Designing a minibinder against a hemerythrin-like protein

The target is a hemerythrin-like domain-containing protein from Rhodospirillales, or possibly one domain of it.

Target sequence: MPIHWRDAMSVGNEMIDEDHKKLFLLVNLYEGAIAKHNLFELKVAFQGLMEYTAQHFEREEKLQSAICMPGASGHRQEHRELVSRLENFNRTLNDASQPRISIEVASKFLHDWIVSHVLKSDMKMRPLLTGTPR

Starting binder, 72 residues: QDSFMVNFAEIVVSEVRKLVEEGATEYIEGVEDIIEFLKRRAEKMPPETRRRLKRFIRILERLVERLKEMAQ

The site is mostly helical. It includes the target's hydrophobic Leu25, Leu26, Leu29, Phe40 and Val44, along with polar residues such as Lys22, Lys36, Glu41 and Gln47. All structures and changes in binding here are computed, and none is measured. Each variant mutates the template, the best binder so far, and is compared with it.

1. Glu15, in the binder's first helix, lies against target Phe40 and Val44, forms a salt bridge with Lys43 and hydrogen-bonds to Gln47. Is Glu15 to Leu bad news for predicted binding? Yes, it suffers badly. No reliable complex emerges. Leucine can make neither polar bond, which may be part of the cost.

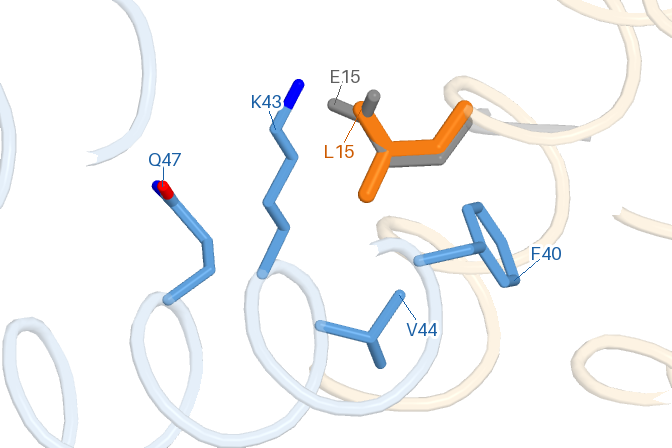
Glu15 to Leu beside target Phe40, Lys43, Val44 and Gln47, with the old side chain gray, the new one orange and target residues blue. Here and below, any dashes link polar atoms that lie close in one sampled model; the text follows the consensus of the predictions, so the two can differ.

2. Asn7 has no steady partner, while Asp33, in the second helix, pairs with target Lys36 and hydrogen-bonds to Asn38, close to the like-charged Glu41. Are Asn7 to Gln and Asp33 to Ser likely to harm binding? No, they are likely neutral. Gln7 hydrogen-bonds to target Gln55, and Ser33 to Lys36 and Glu41. Losing a salt bridge may be offset by losing a repulsion. The template stays.

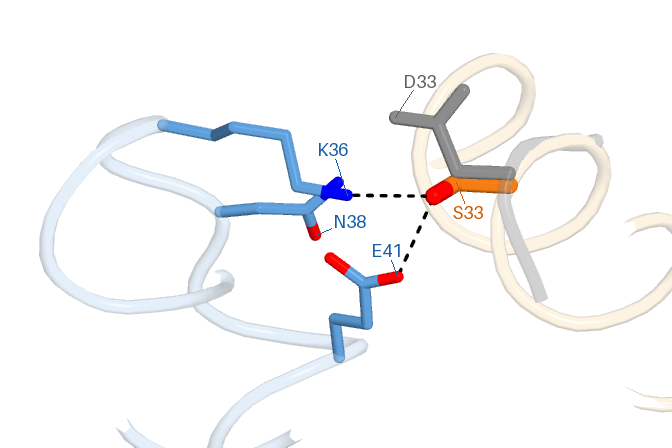
Asp33 to Ser near target Lys36, Asn38 and Glu41.

3. In the first helix, Phe4 rests on target Lys22, Leu26 and Tyr52, and Ile11 on Gln47. Does predicted binding survive Phe4 to Leu with Ile11 to Phe? No, it weakens greatly. The binder's placement becomes uncertain. Leucine may cover too little surface, or phenylalanine may crowd position 11; the pair cannot separate these explanations.

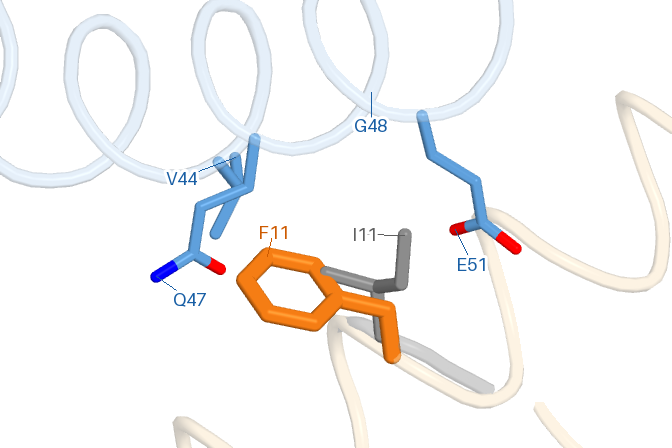
Ile11 to Phe, overlaid on the template's pose, near target Val44, Gln47, Gly48 and Glu51.

4. Phe8, in the first helix, sits on target Leu26, Leu29 and Val44, and Asp33 pairs with Lys36. Do Phe8 to Met and Asp33 to Asn give the target a stronger predicted partner? No, a much weaker one. There is no trustworthy pose to inspect. Since serine also removes the charge at 33 without evident cost, trading a flat ring for flexible methionine is the likelier cause.

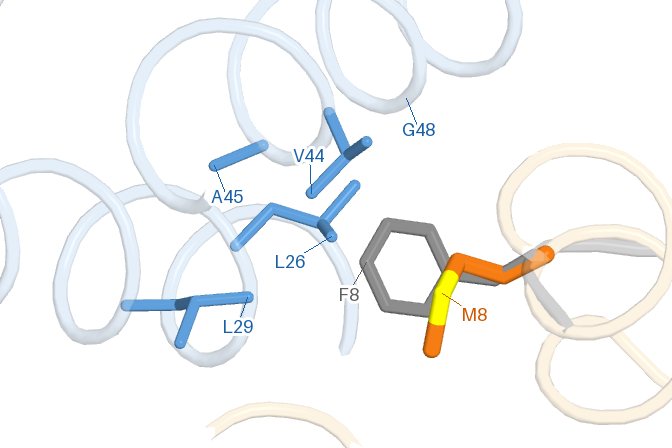
Phe8 to Met, overlaid on the template's pose, among target Leu26, Leu29, Val44, Ala45 and Gly48.

5. Ile11 touches target Gln47, and Phe37, in the second helix, covers Leu25 and Leu29. Is Ile11 to Phe with Phe37 to Tyr bad news? Yes, predicted binding falls steeply. The model finds no convincing arrangement. Both variants carrying Phe11 fare poorly, which casts suspicion on its bulk, but a hydroxyl beside two leucines could also be costly.

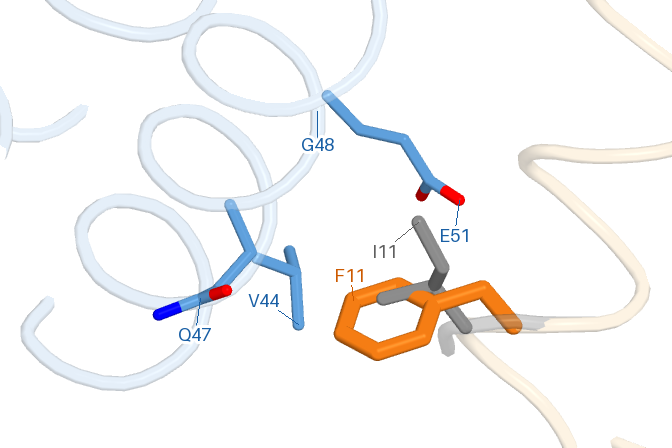
Ile11 to Phe beside target Val44, Gln47, Gly48 and Glu51.

6. Asn7 lacks a regular contact, and Arg41, in the second helix, leans on target Leu25. Are Asn7 to Leu and Arg41 to Phe likely to harm binding? Yes, likely very harmful. How the chains would meet is left unresolved, so contacts offer no explanation. Extra hydrophobic surface is no guarantee of a better fit.

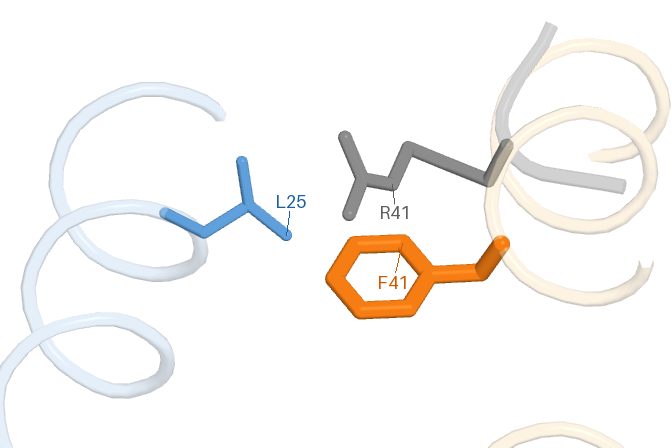
Arg41 to Phe next to target Leu25.

7. Ser3, in the opening loop, makes no steady contact, while Ile34, in the second helix, nestles among target Leu29, Phe40, Glu41 and Val44. Does predicted binding survive Ser3 to Pro with Ile34 to Leu? Yes, and it improves. Leu34 keeps the same neighbours and Pro3 gains none, while the Glu15 hydrogen bond to target Gln47 and the Asp33 bond to Asn38 disappear. Leucine may fit better, or proline may steady the start of the helix. Both mutations enter the template.

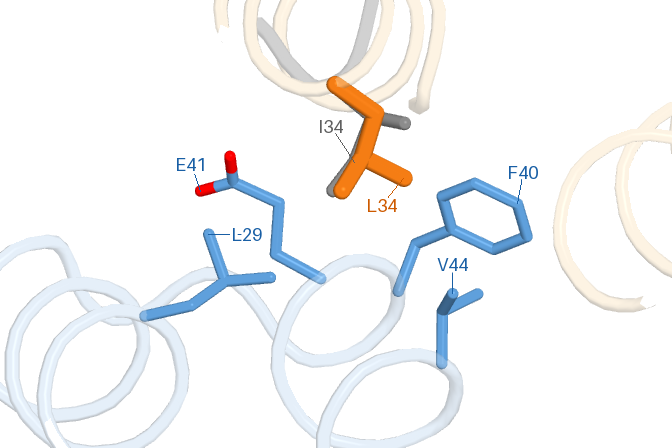
Ile34 to Leu among target Leu29, Phe40, Glu41 and Val44.

8. In the second helix, Gly30 grazes target Asn38 and Phe40, and Val31 rests against Phe40. Do Gly30 to Ala and Val31 to Lys make a stronger predicted partner? No, a far weaker one. No dependable binding mode is found. There may be no room for a methyl group at 30, or lysine's charge may sit poorly by the ring.

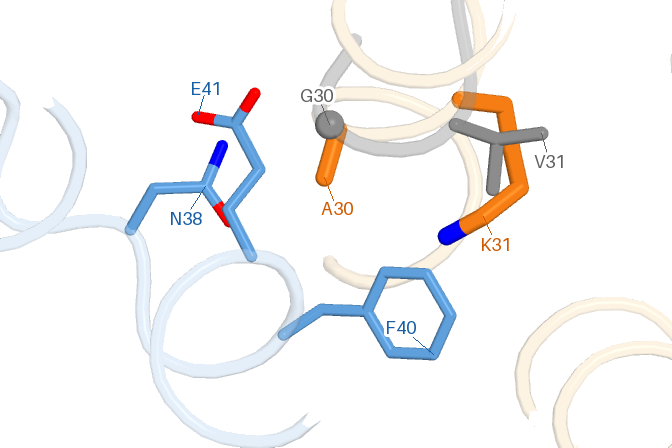
Gly30 to Ala and Val31 to Lys, overlaid on the template's pose, near target Asn38, Phe40 and Glu41.

9. Gln1, at the binder's tip, has no lasting contact with the target. Is Gln1 to His bad news for predicted binding? No, it makes little difference. Histidine finds no partner either, as suits a position outside the interface. The template keeps Gln1.

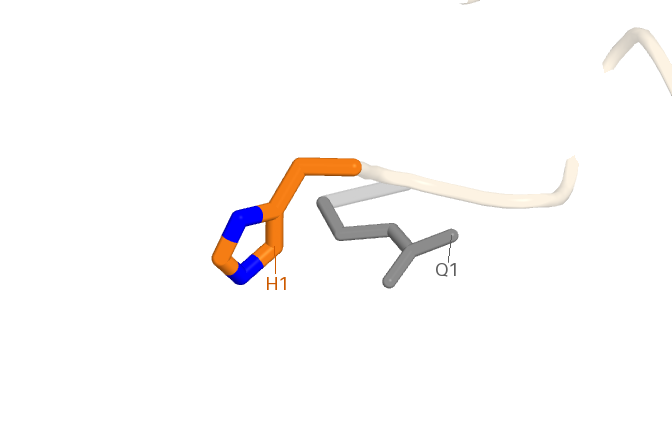
Gln1 to His, with no target residue close enough to draw.

10. Phe4 lies on target Lys22, Leu26 and Tyr52, while Glu15 touches Phe40 and Val44 and pairs with Lys43. Are Phe4 to Leu and Glu15 to Asp likely to harm binding? Yes, likely severely. The complex cannot be modelled with confidence. Leu4 again accompanies a large loss, though aspartate's shorter reach could contribute.

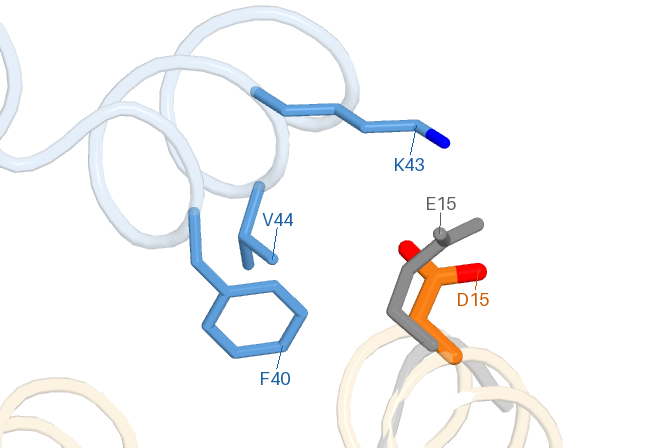
Glu15 to Asp, overlaid on the template's pose, near target Phe40, Lys43 and Val44.

11. Tyr27, in the loop between the first two helices, touches target Phe40. Does predicted binding survive Tyr27 to Asp? Yes, and it strengthens. Asp27 still touches Phe40, and the Glu15 salt bridge to target Lys43 is lost, so the contacts do not explain the gain. Aspartate often stabilizes turns and helix beginnings, and may do so here. Asp27 joins the template.

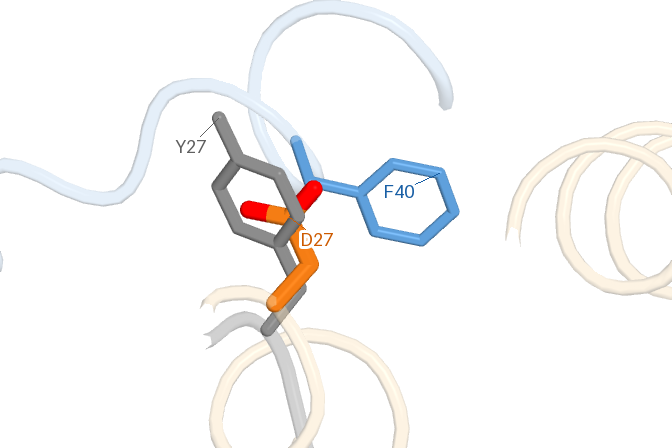
Tyr27 to Asp beside target Phe40.

12. Asn7 still has no steady partner, and Glu15 now just lies against target Phe40 and Val44. Do Asn7 to Gln and Glu15 to Leu offer a stronger predicted partner? No, a weaker one. Gln7 only brushes target Gln55. Leu15 keeps both neighbours, but Phe8 loses target Ala45 and Val12 loses Val44. Given the earlier variants, leucine is the likelier cause, and with the polar bonds already gone, it may be disturbing how the helix sits.

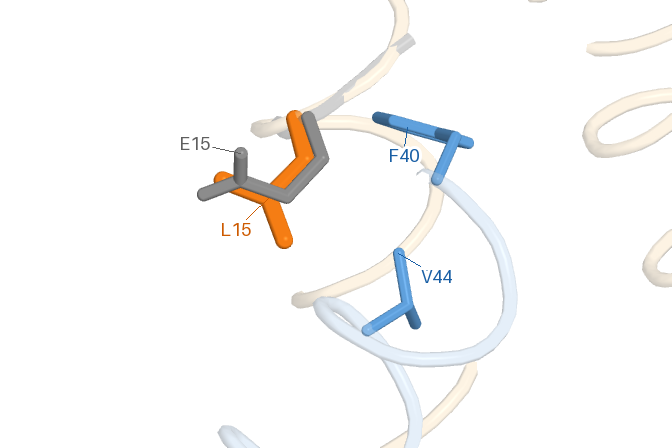
Glu15 to Leu against target Phe40 and Val44.

13. Asp33 pairs with target Lys36 near Glu41, and Met70, in the third helix, has no regular contact. Is Asp33 to Ser with Met70 to Gln bad news? No, predicted binding holds about level. Ser33 again hydrogen-bonds to Lys36 and Glu41, apparently a fair exchange, and Gln70 remains unengaged. Neither is carried forward.

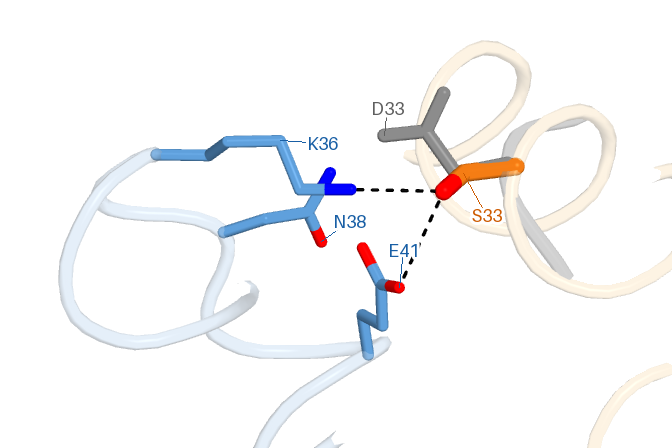
Asp33 to Ser with target Lys36, Asn38 and Glu41.

14. Val12, in the first helix, meets target Val44, and Asp33 has its salt bridge to Lys36. Are Val12 to Ala and Asp33 to Ser likely to harm binding? Yes, likely harmful. Ser33 makes its usual hydrogen bonds, but Ala12 scarcely reaches Val44, and Leu34 loses target Leu29. Since Ser33 appears in two neutral variants, a gap left by alanine is the probable cause.

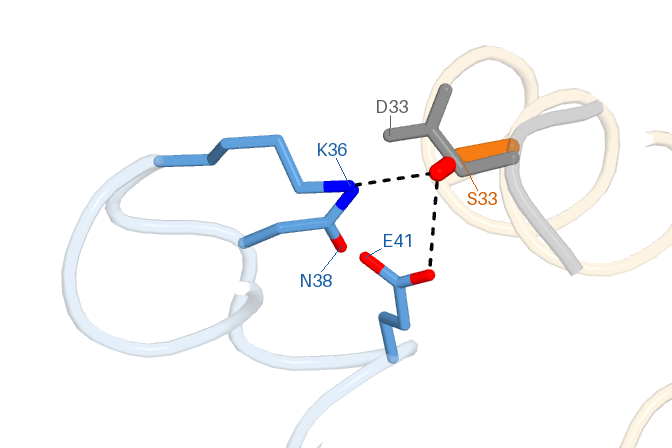
Asp33 to Ser facing target Lys36, Asn38 and Glu41.

15. Phe8 now contacts target Leu26, Leu29, Val44, Ala45 and Gly48, and Asp33 pairs with Lys36. Does predicted binding survive Phe8 to Tyr with Asp33 to Glu? No, it weakens sharply. Tyr8 loses Gly48, and Glu33 swaps the salt bridge for a hydrogen bond to target Asn38 while staying near Glu41. Phe4 gains target Leu25, but Arg41 loses it and Leu34 loses Leu29. An awkward hydroxyl and an uncompensated repulsion may both contribute.

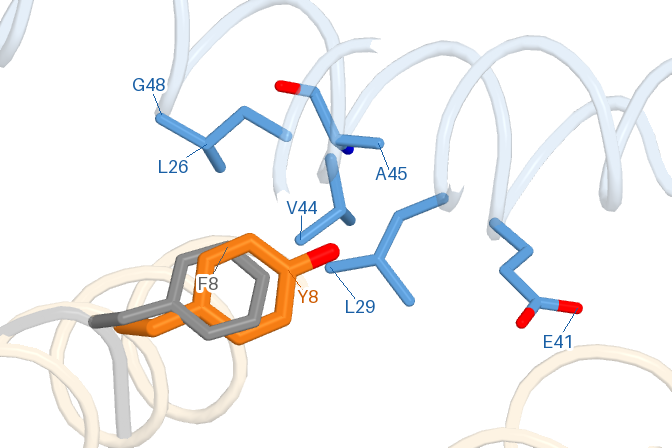
Phe8 to Tyr among target Leu26, Leu29, Glu41, Val44, Ala45 and Gly48.

16. Phe8 occupies that same largely nonpolar patch. Does Phe8 to Tyr alone give the target a stronger predicted partner? No, a weaker one. Tyr8 keeps target Leu26, Val44 and Gly48 but loses Leu29 and Ala45, and Leu34 and Arg41 again lose their leucine contacts. The hydroxyl probably shifts the packing. This loss is smaller than the previous one, suggesting that Glu33 carries its own cost.

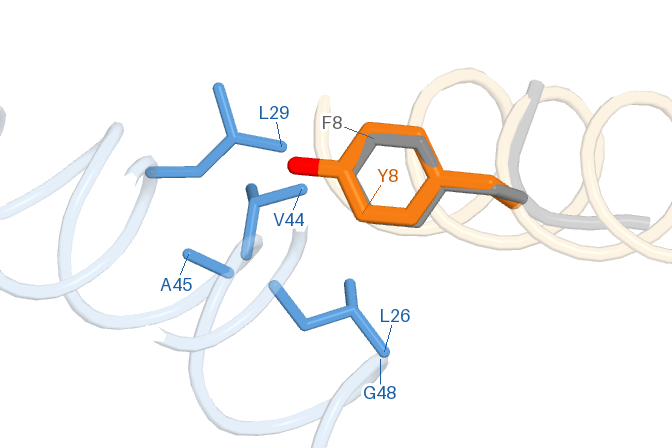
Phe8 to Tyr near target Leu26, Leu29, Val44, Ala45 and Gly48.

17. Leu19, late in the first helix, rests on target Phe40. Is Leu19 to Ala bad news for predicted binding? No, it is about neutral. Ala19 hardly touches the ring, but other binder residues still surround it, which may make this contact dispensable. The template keeps Leu19.

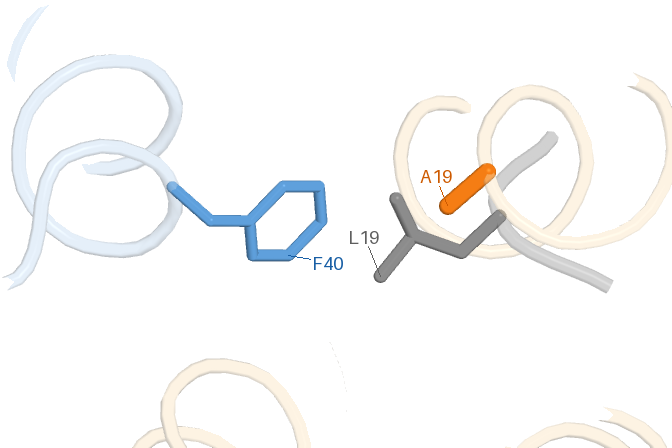
Leu19 to Ala beside target Phe40.

The best design carries Ser3 to Pro, Tyr27 to Asp and Ile34 to Leu. It is predicted to bind far better than the starting binder, with a confidently modelled interface.

Final sequence: QDPFMVNFAEIVVSEVRKLVEEGATEDIEGVEDLIEFLKRRAEKMPPETRRRLKRFIRILERLVERLKEMAQ

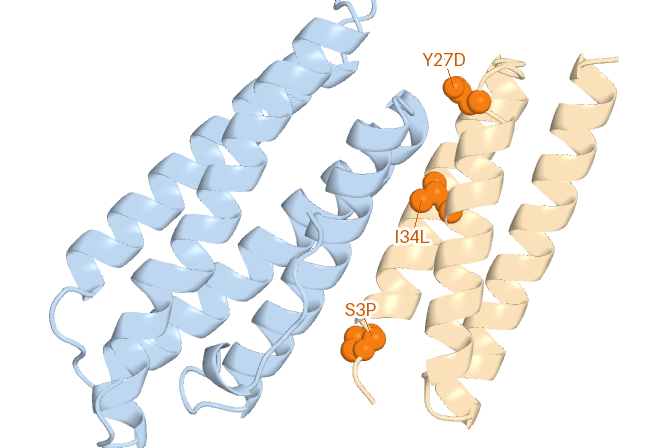
The final complex, with the target pale blue, the binder pale orange and side chains that differ from the start as orange spheres.

For this target, the predictions favor close nonpolar packing from two binder helices. Phe8 belongs on the patch around target Leu26, Leu29 and Val44, where even tyrosine costs predicted binding. Phe4 and Phe37 cover the neighbouring leucines and seem worth keeping, though they are changed only in pairs. Val12 appears to need its bulk against target Val44, and Leu34, introduced together with Pro3, spans Leu29, Phe40 and Val44.

Around that core, the predictions favor glutamate over leucine at binder position 15, aspartate over tyrosine at 27, and a short polar residue, aspartate or serine, at 33 by target Lys36 and Glu41. Positions 1, 19 and 70 tolerate the changes tried. On the evidence of paired mutations, they argue against a ring at 11, glutamate at 33, Ala30 with Lys31, and Leu7 with Phe41.